Researcher: How does a nanobody grip a site made largely of loops and helices, where charged side chains mingle with oily ones? The target is an ester cyclase from Actinomycetes.

Target sequence: MSEQTKAATSVAGAAEVHRRVVELFSAGRREEALALIDPDVVDHRGGTSGDHKGVAAWKQKWEYLDDSVRSTIEHNVASGDFSVNRYTVRGTHPASGRSYEVTGIDMVRVWEGKIVEHWALVDSPAIGHQLGVCENA

Starting nanobody: QVQLQESGGGLVQAGGSLRLSCAVSGIPVSIFQMYWYRQAPGKQRELVAIIDFDGRQFYADSAKGRFTISRDNTKNTVYLQMDNLKPEDTAVYYCNALRRNDNYWGQGTQVTVSS

In silico complex, binder last:
């Protein structure tokens, strides 16, 4: 194996897949975005909701996000098979009409062009405050 | 056809308790975010409590510590237990189910708290 072959699977692959999923989702092209998620993906969700396995669970989490929800990548760092985004998510809660805008960080591991593992932390207290509620401690 | 039907409202003395029910047909409550809102005369509708599909509960400051939202998936019903009621809790209480583009409301149930 030449050095050029190994380099061809470098950092740009993970960052590109990670960016593409966000762009497709924000463009309302959710089925295309799901195609970049491995059928057996492991989604850690920052540990707060426990681990979720499989693309069906991933699709279900997106079914709670209405069509107003948009995510903008603010910064990206990638190394090997991993990519990390710091992002801003915005939306308008349909029932109240109240808008929210919060920061999050997620990390993906990419294998053969698909997300196979995901970690996320989002500012849930900020969402609650912007919607006028607090999580029951 | 989706229907949300609230019940359990009524007249109660301050310090008392009521349990509201939201019986749901046409959709499974287990895959929706379920909400309680209330609207007092002359005021805007305000969010009281939320229960997510994974069971996480969220409360407005005015409700926290006194109200409990819960869900029974086998009965397809959402509840709001209201304890230590105050006259300022007097309002019509509404159940709401939300999922992506689906947004369903009940007709409301009146809660009146006398001093």
């Amino acid at each position: 194996m030449s050095e050029q072959t190994k380099a061809a699977t470098s950092v740009a692959g993970a960052a590109e897949v990670h960016r593409r999923v966000v762009e497709l989702f924000s463009a309302g092209r959710r089925e295309e975005a799901l195609a970049l998620i491995d059928p057996d993906v492991v989604d850690h969700r920052g540990g707060t909701s426990g681990d979720h396995k499989g693309v069906a669970a991933w699709k279900q989490k997106w079914e709670y996000l209405d069509d107003s929800v948009r995510s903008t990548i603010e910064h990206n760092v990638a190394s090997g098979d991993f990519s990390v985004n710091r992002y801003t998510v915005r939306g308008t809660h349909p029932a109240s009409g109240r808008s929210y805008e919060v920061t999050g960080i997620d990390m993906v591991r990419v294998w053969e062009g698909k997300i196979v593992e995901h970690w996320a932390l989002v500012d849930s207290p900020a969402i609650g405050h912007q919607l006028g509620v607090c999580e029951n401690a | 056809q989706v229907q949300l039907q609230e019940s359990g409202g009524g007249l109660v003395q301050a310090g008392g308790s009521l349990r509201l029910s939201c019986a749901v047909s046409g959709i499974p409550v287990s895959i929706f975010q379920m909400y309680w809102y209330r609207q007092a005369p002359g005021k805007q509708r305000e969010l009281v409590a939320i229960i997510d599909f994974d069971g996480r509960q969220f409360y407005a400051d005015s409700a926290k510590g006194r109200f409990t939202i819960s869900r029974d998936n086998t009965k397809n019903t959402v509840y709001l237990q209201m304890d230590n009621l105050k006259p300022e809790d007097t309002a019509v209480y509404y159940c709401n189910a939300l999922r992506r583009n689906d947004n369903y409301w009940g007709q409301g149930t009146q809660v009146t708290v006398s001093s």

Modeller: Every structure and effect on binding here is computed, not measured. Numbering runs sequentially along each chain, without an antibody scheme. The starting design, which has no reliable pose on the target, is our reference until a step improves on it.

Researcher: Does the binder hold on more tightly with F to I at position 53, in CDR2, and L to F at 98, in CDR3?

Modeller: Seemingly not; its predicted grip loosens. Both positions stay hydrophobic, and with no dependable pose before or after, contacts cannot explain the loss.

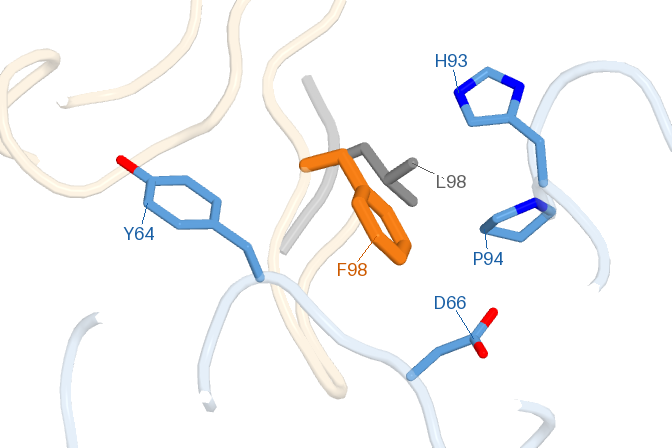
L98F near target Y64, D66, H93 and P94, with the old side chain gray, the new one orange and target residues blue. Only one of the repeated predictions is pictured each time, with dashes for its possible hydrogen bonds; the text counts only contacts that most of the models share.

Researcher: What would you expect from F to L at 53 and R to K at 56, both in CDR2?

Modeller: Expect weaker binding, likely. One substitution removes a ring and the other keeps a positive charge, but the placement remains uncertain.

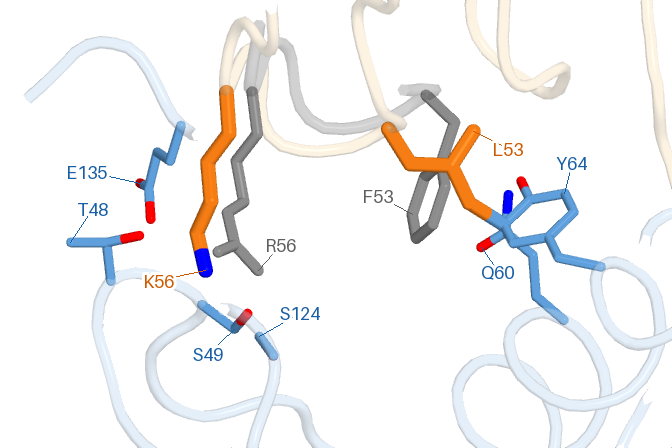
R56K and F53L, with target T48, S49, Y64 and E135.

Researcher: With D to S at 54 and Y to I at 59, is binding tightened or loosened?

Modeller: Loosened, by the look of the prediction. CDR2 gives up a charge and an aromatic ring without finding a definite position.

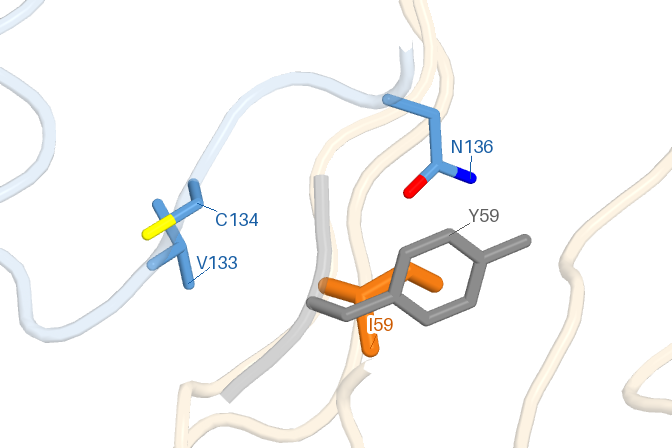
Y59I, with target V133, C134 and N136.

Researcher: Is binding better after I to M at 31, in CDR1, and R to E at 56?

Modeller: No, it is predicted to be worse. A more flexible side chain and a reversed charge still leave no interface to interpret.

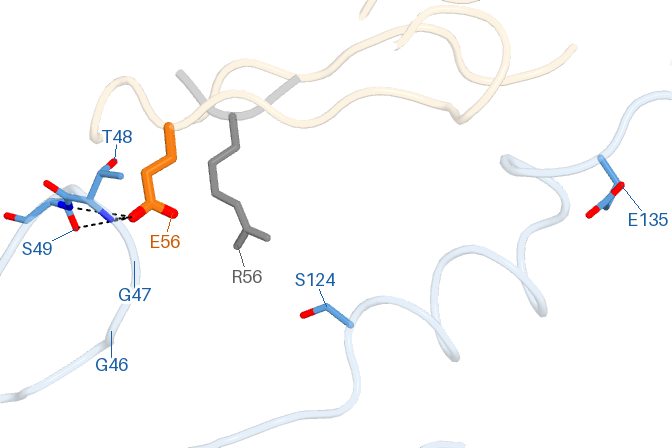
R56E, with target T48, S49, S124 and E135.

Researcher: Does the hold strengthen with Y to W at 59 and N to F at 101, in CDR3?

Modeller: Seemingly not; the modelled hold weakens. The extra aromatic surface brings no credible docking.

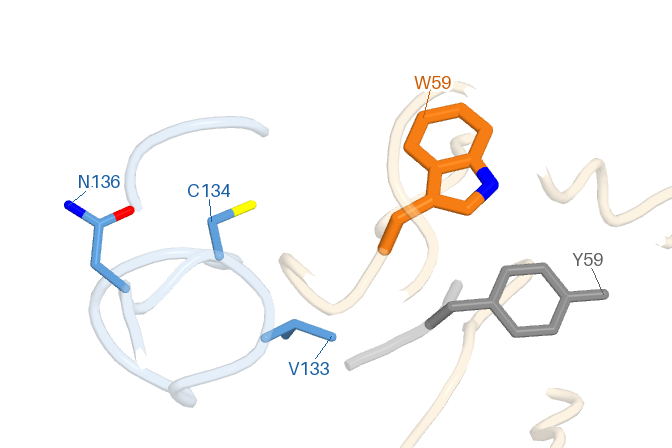
Y59W, with target V133, C134 and N136.

Researcher: What would you expect from Q to Y at 33, F to W at 53, Q to I at 57 and R to P at 100?

Modeller: Expect weaker binding, likely. All three CDRs become more hydrophobic, yet the pose stays unresolved and no single substitution can be blamed.

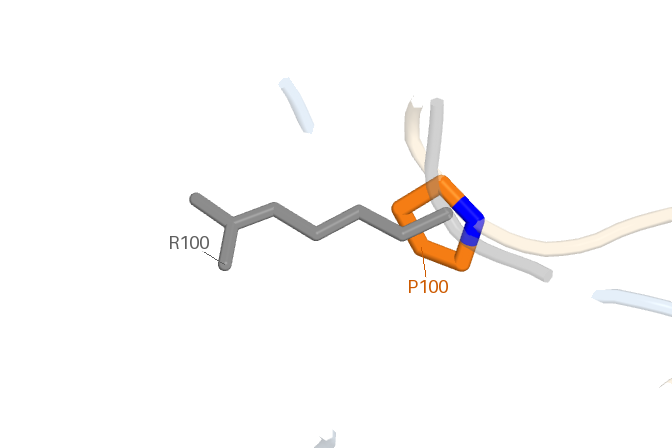
R100P, with the old binder laid onto the new pose and no target residue close enough to draw.

Researcher: With F to Y at 53 and R to G at 100, is binding tightened or loosened?

Modeller: Tightened, by the look of the prediction, and this becomes the reference. A credible pose emerges: the binder's Y53 rests against target Y64, while its G100 grazes target E63 through D66 and P94. Glycine may let CDR3 approach where arginine is too bulky, though the new tyrosine hydroxyl could also matter.

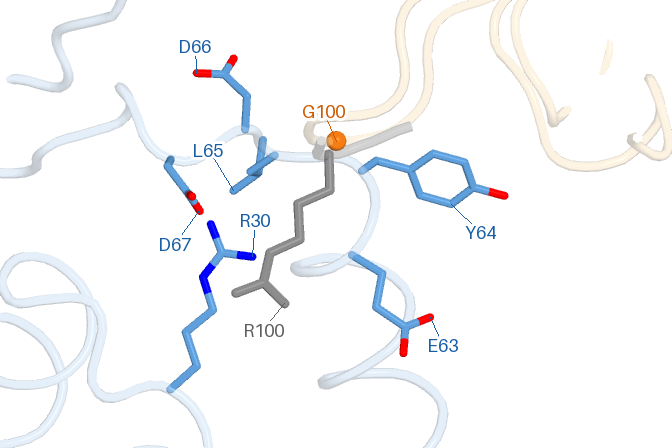
R100G, with target E63, Y64, L65 and D66.

Researcher: Is binding better after F to T at 58, in CDR2, and G to P at 100?

Modeller: No, the prediction is far worse, and the pose is lost. In the reference, the binder's F58 lies across target V133, C134 and E135, a surface threonine would struggle to cover. Proline also stiffens CDR3 and removes a backbone NH. Either could be responsible.

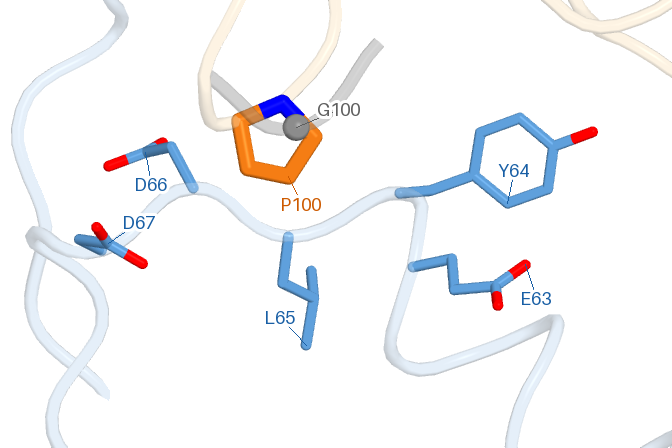
G100P laid onto the earlier pose, with target E63 through D67.

Researcher: Does it hold more tightly with Y to A at 59 and G to E at 100?

Modeller: Seemingly not; the predicted grip loosens greatly and the placement becomes unreliable. The binder's Y59 pairs its backbone with target C134 and leans on N136. Alanine could keep the backbone bond but hardly the packing, and glutamate may be repelled by target E63 and D66.

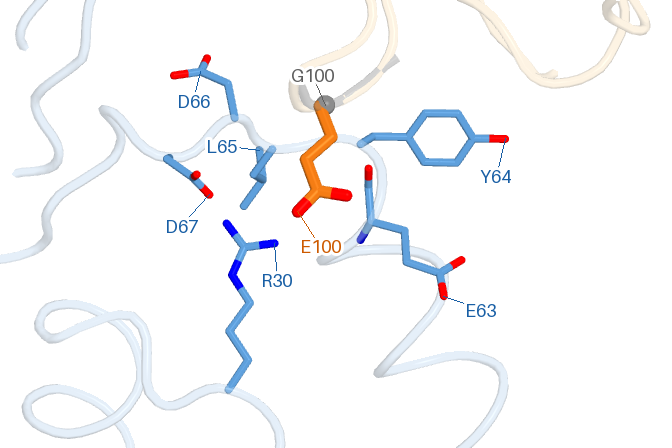
G100E laid onto the earlier pose, with target R30 and E63 through D67.

Researcher: What would you expect from I to L at 31, Q to N at 33, D to E at 54 and Q to I at 57?

Modeller: Expect much stronger binding, probably, so all four enter the reference. Binder position 31 goes from brushing target Y64 to making a backbone hydrogen bond with it, and 33 now just reaches that residue. Where aspartate had no steady contact, the binder's longer E54 packs against target T48 and hydrogen-bonds to the side chain and backbone of S49. Its I57 keeps a backbone pairing with target N136 and adds packing there. The binder's R99 loses a hydrogen bond to Y64, and the net gain cannot be assigned to one substitution.

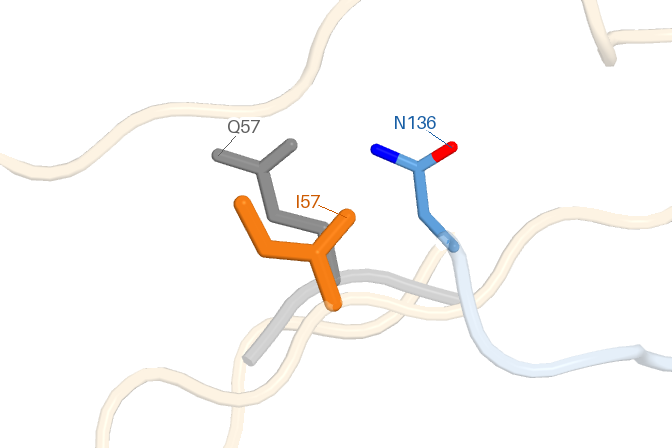
Q57I, with target N136.

Researcher: With Y to S at 35, Y to F at 53, Y to F at 59 and R to M at 99, is binding tightened or loosened?

Modeller: Greatly loosened in the model, with no trustworthy pose. In the reference, the binder's Y35, Y53 and Y59 touch target H93, Y64 and N136 respectively. Its R99 lies against Y64 and forms a salt bridge with target E63. Neutral methionine cannot make that bridge, a plausible cost, although the tyrosine changes may contribute.

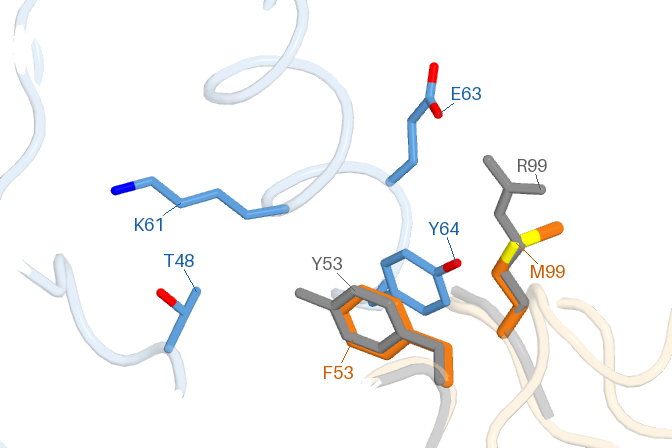
R99M and Y53F laid onto the earlier pose, with target T48, K61, E63 and Y64.

Researcher: Is binding better after Y to R at 53, R to V at 99, G to M at 100 and N to Y at 101?

Modeller: No, it is predicted to be far worse, with no settled pose. The binder loses a ring against target Y64 and the bridge to E63. By now, the reference's G100 pairs its backbone with both of those residues, while its N101 packs against target D66 and D67 and hydrogen-bonds to D67's side chain and backbone. Larger side chains may crowd this close fit.

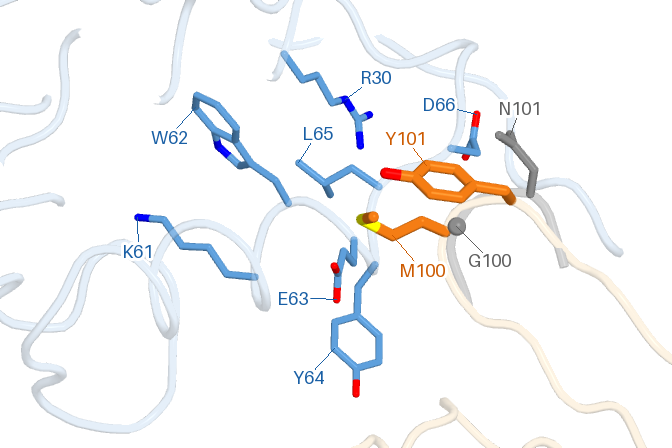
N101Y and G100M laid onto the earlier pose, with target R30 and K61 through D66.

Researcher: Does the grip tighten with F to N at 58, Y to R at 59, G to D at 100 and N to Y at 101?

Modeller: Seemingly not; the computed grip is far looser and the docking uncertain. CDR2 loses the rings that cover target V133 through N136, while CDR3 puts an acid beside an acidic stretch and gives up the amide that bonds to D67. Both patches probably suffer.

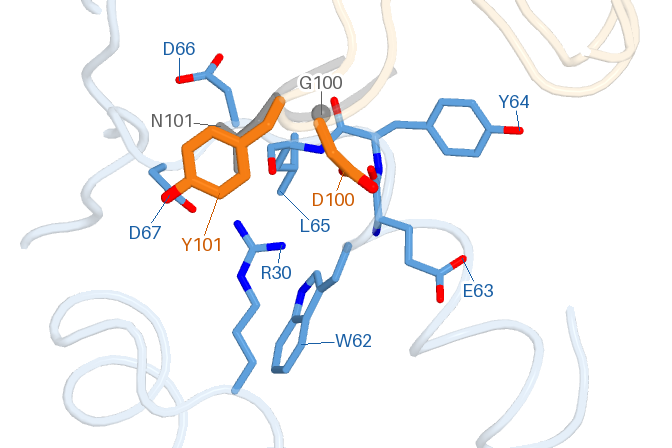
N101Y and G100D laid onto the earlier pose, with target R30 and W62 through D67.

Researcher: What would you expect from F to L at 32 and Y to S at 35, both in CDR1?

Modeller: Expect much stronger binding, probably, making this the reference. The local contacts do not explain it: binder position 32 still only skims target Y64, and 35 loses its contact with H93. Elsewhere, the binder's L98 gains packing against target A95, its N103 meets P94, and its R99 regains the hydrogen bond to Y64. Meanwhile, E54 lets go of target T48 and the S49 backbone, and G100 loses its bond to Y64. Smaller side chains may give CDR3 room to settle. Serine at 35 also appears in an earlier losing step, which shows how a group of substitutions can mask what each one does.

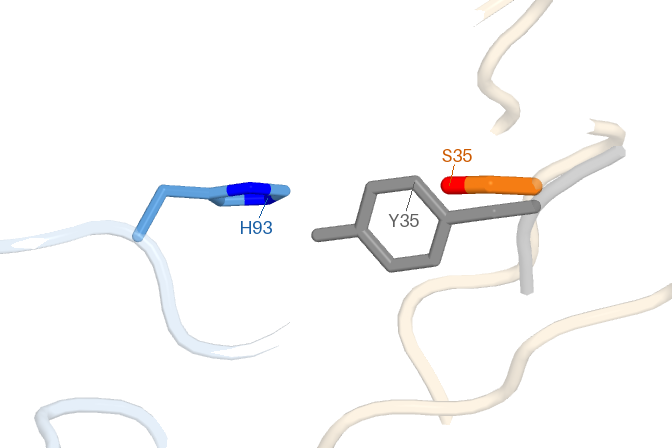
Y35S, with target H93.

Researcher: With L to I at 32, Y to L at 53, G to K at 100 and N to Y at 101, is binding tightened or loosened?

Modeller: Greatly loosened, going by the prediction, and no clear pose survives. The binder's L32 has little contact to lose, but Y53's ring against target Y64 and N101's amide at D67 both go. Lysine should suit nearby acids, so perhaps position 100, whose backbone bonds to target E63, needs space more than charge.

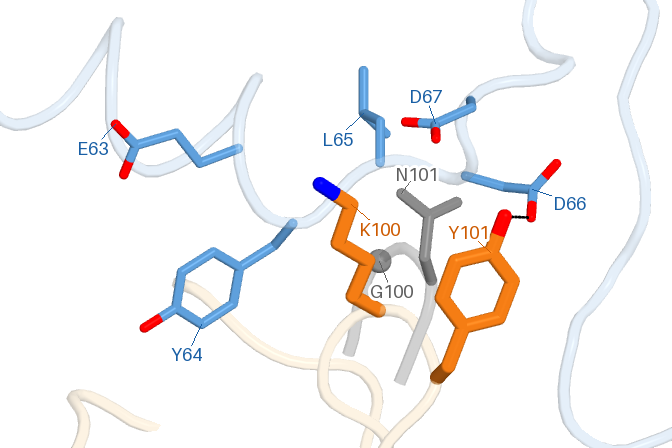
G100K and N101Y, with target E63 through D67.

Researcher: Is binding better after R to T at 56 and F to K at 58?

Modeller: No, predicted binding is far worse and the pose is undefined. The binder's R56 only brushes target T48, S124 and E135, whereas F58 packs across V133 through E135. Losing the ring is the likelier cause, consistent with the threonine and asparagine variants, though none changes 58 alone.

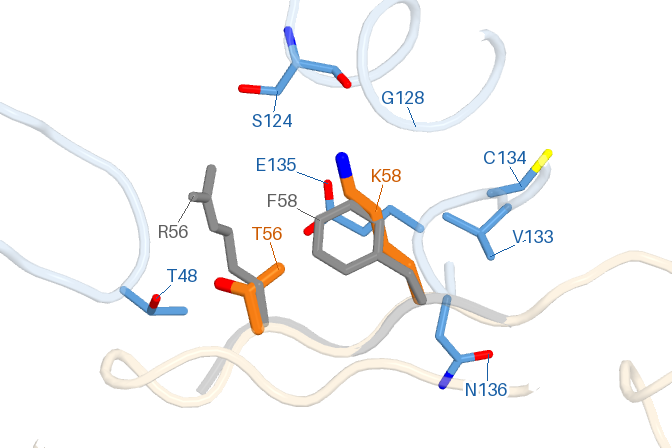
F58K and R56T laid onto the earlier pose, with target T48, S124 and V133 through N136.

Researcher: Which design comes out best, and what does this target want?

Modeller: The best carries L31, L32, N33, S35, Y53, E54, I57 and G100. It has a confident modelled interface and is predicted to bind far better than the start.

Final sequence: QVQLQESGGGLVQAGGSLRLSCAVSGIPVSLLNMSWYRQAPGKQRELVAIIDYEGRIFYADSAKGRFTISRDNTKNTVYLQMDNLKPEDTAVYYCNALRGNDNYWGQGTQVTVSS

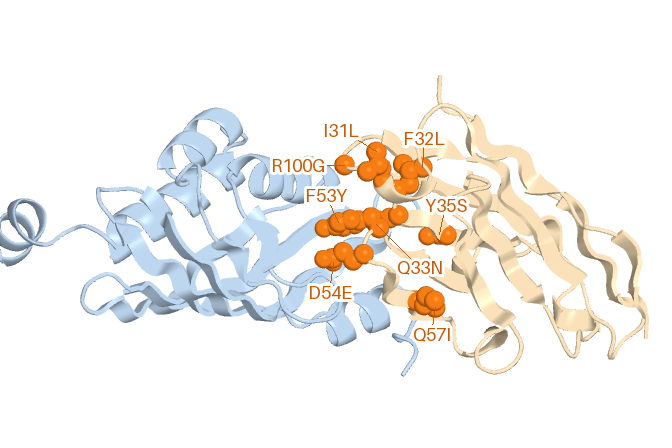
The whole final complex, with the target pale blue, the binder pale orange and side chains that differ from the start as orange spheres.

The predictions favor a binder that surrounds target Y64 with L31, Y53 and R99 and meets the neighbouring acids precisely: a positive side chain at 99 for E63, glycine at 100 for close backbone pairing, and a small amide at 101 for D67.

In CDR2, they favor glutamate at 54 to reach target S49, and hydrophobic or aromatic residues at 57 to 59 along target V133 through N136, supported by backbone hydrogen bonds and framework L47. The binder's L98, N103 and framework Y37 and W105 cover target H93 through S96, with smaller residues favored at 32 and 35.

They disfavor replacing G100, enlarging N101, neutralizing R99 or removing the rings at 53, 58 and 59, although each warning rests on substitutions made in combination.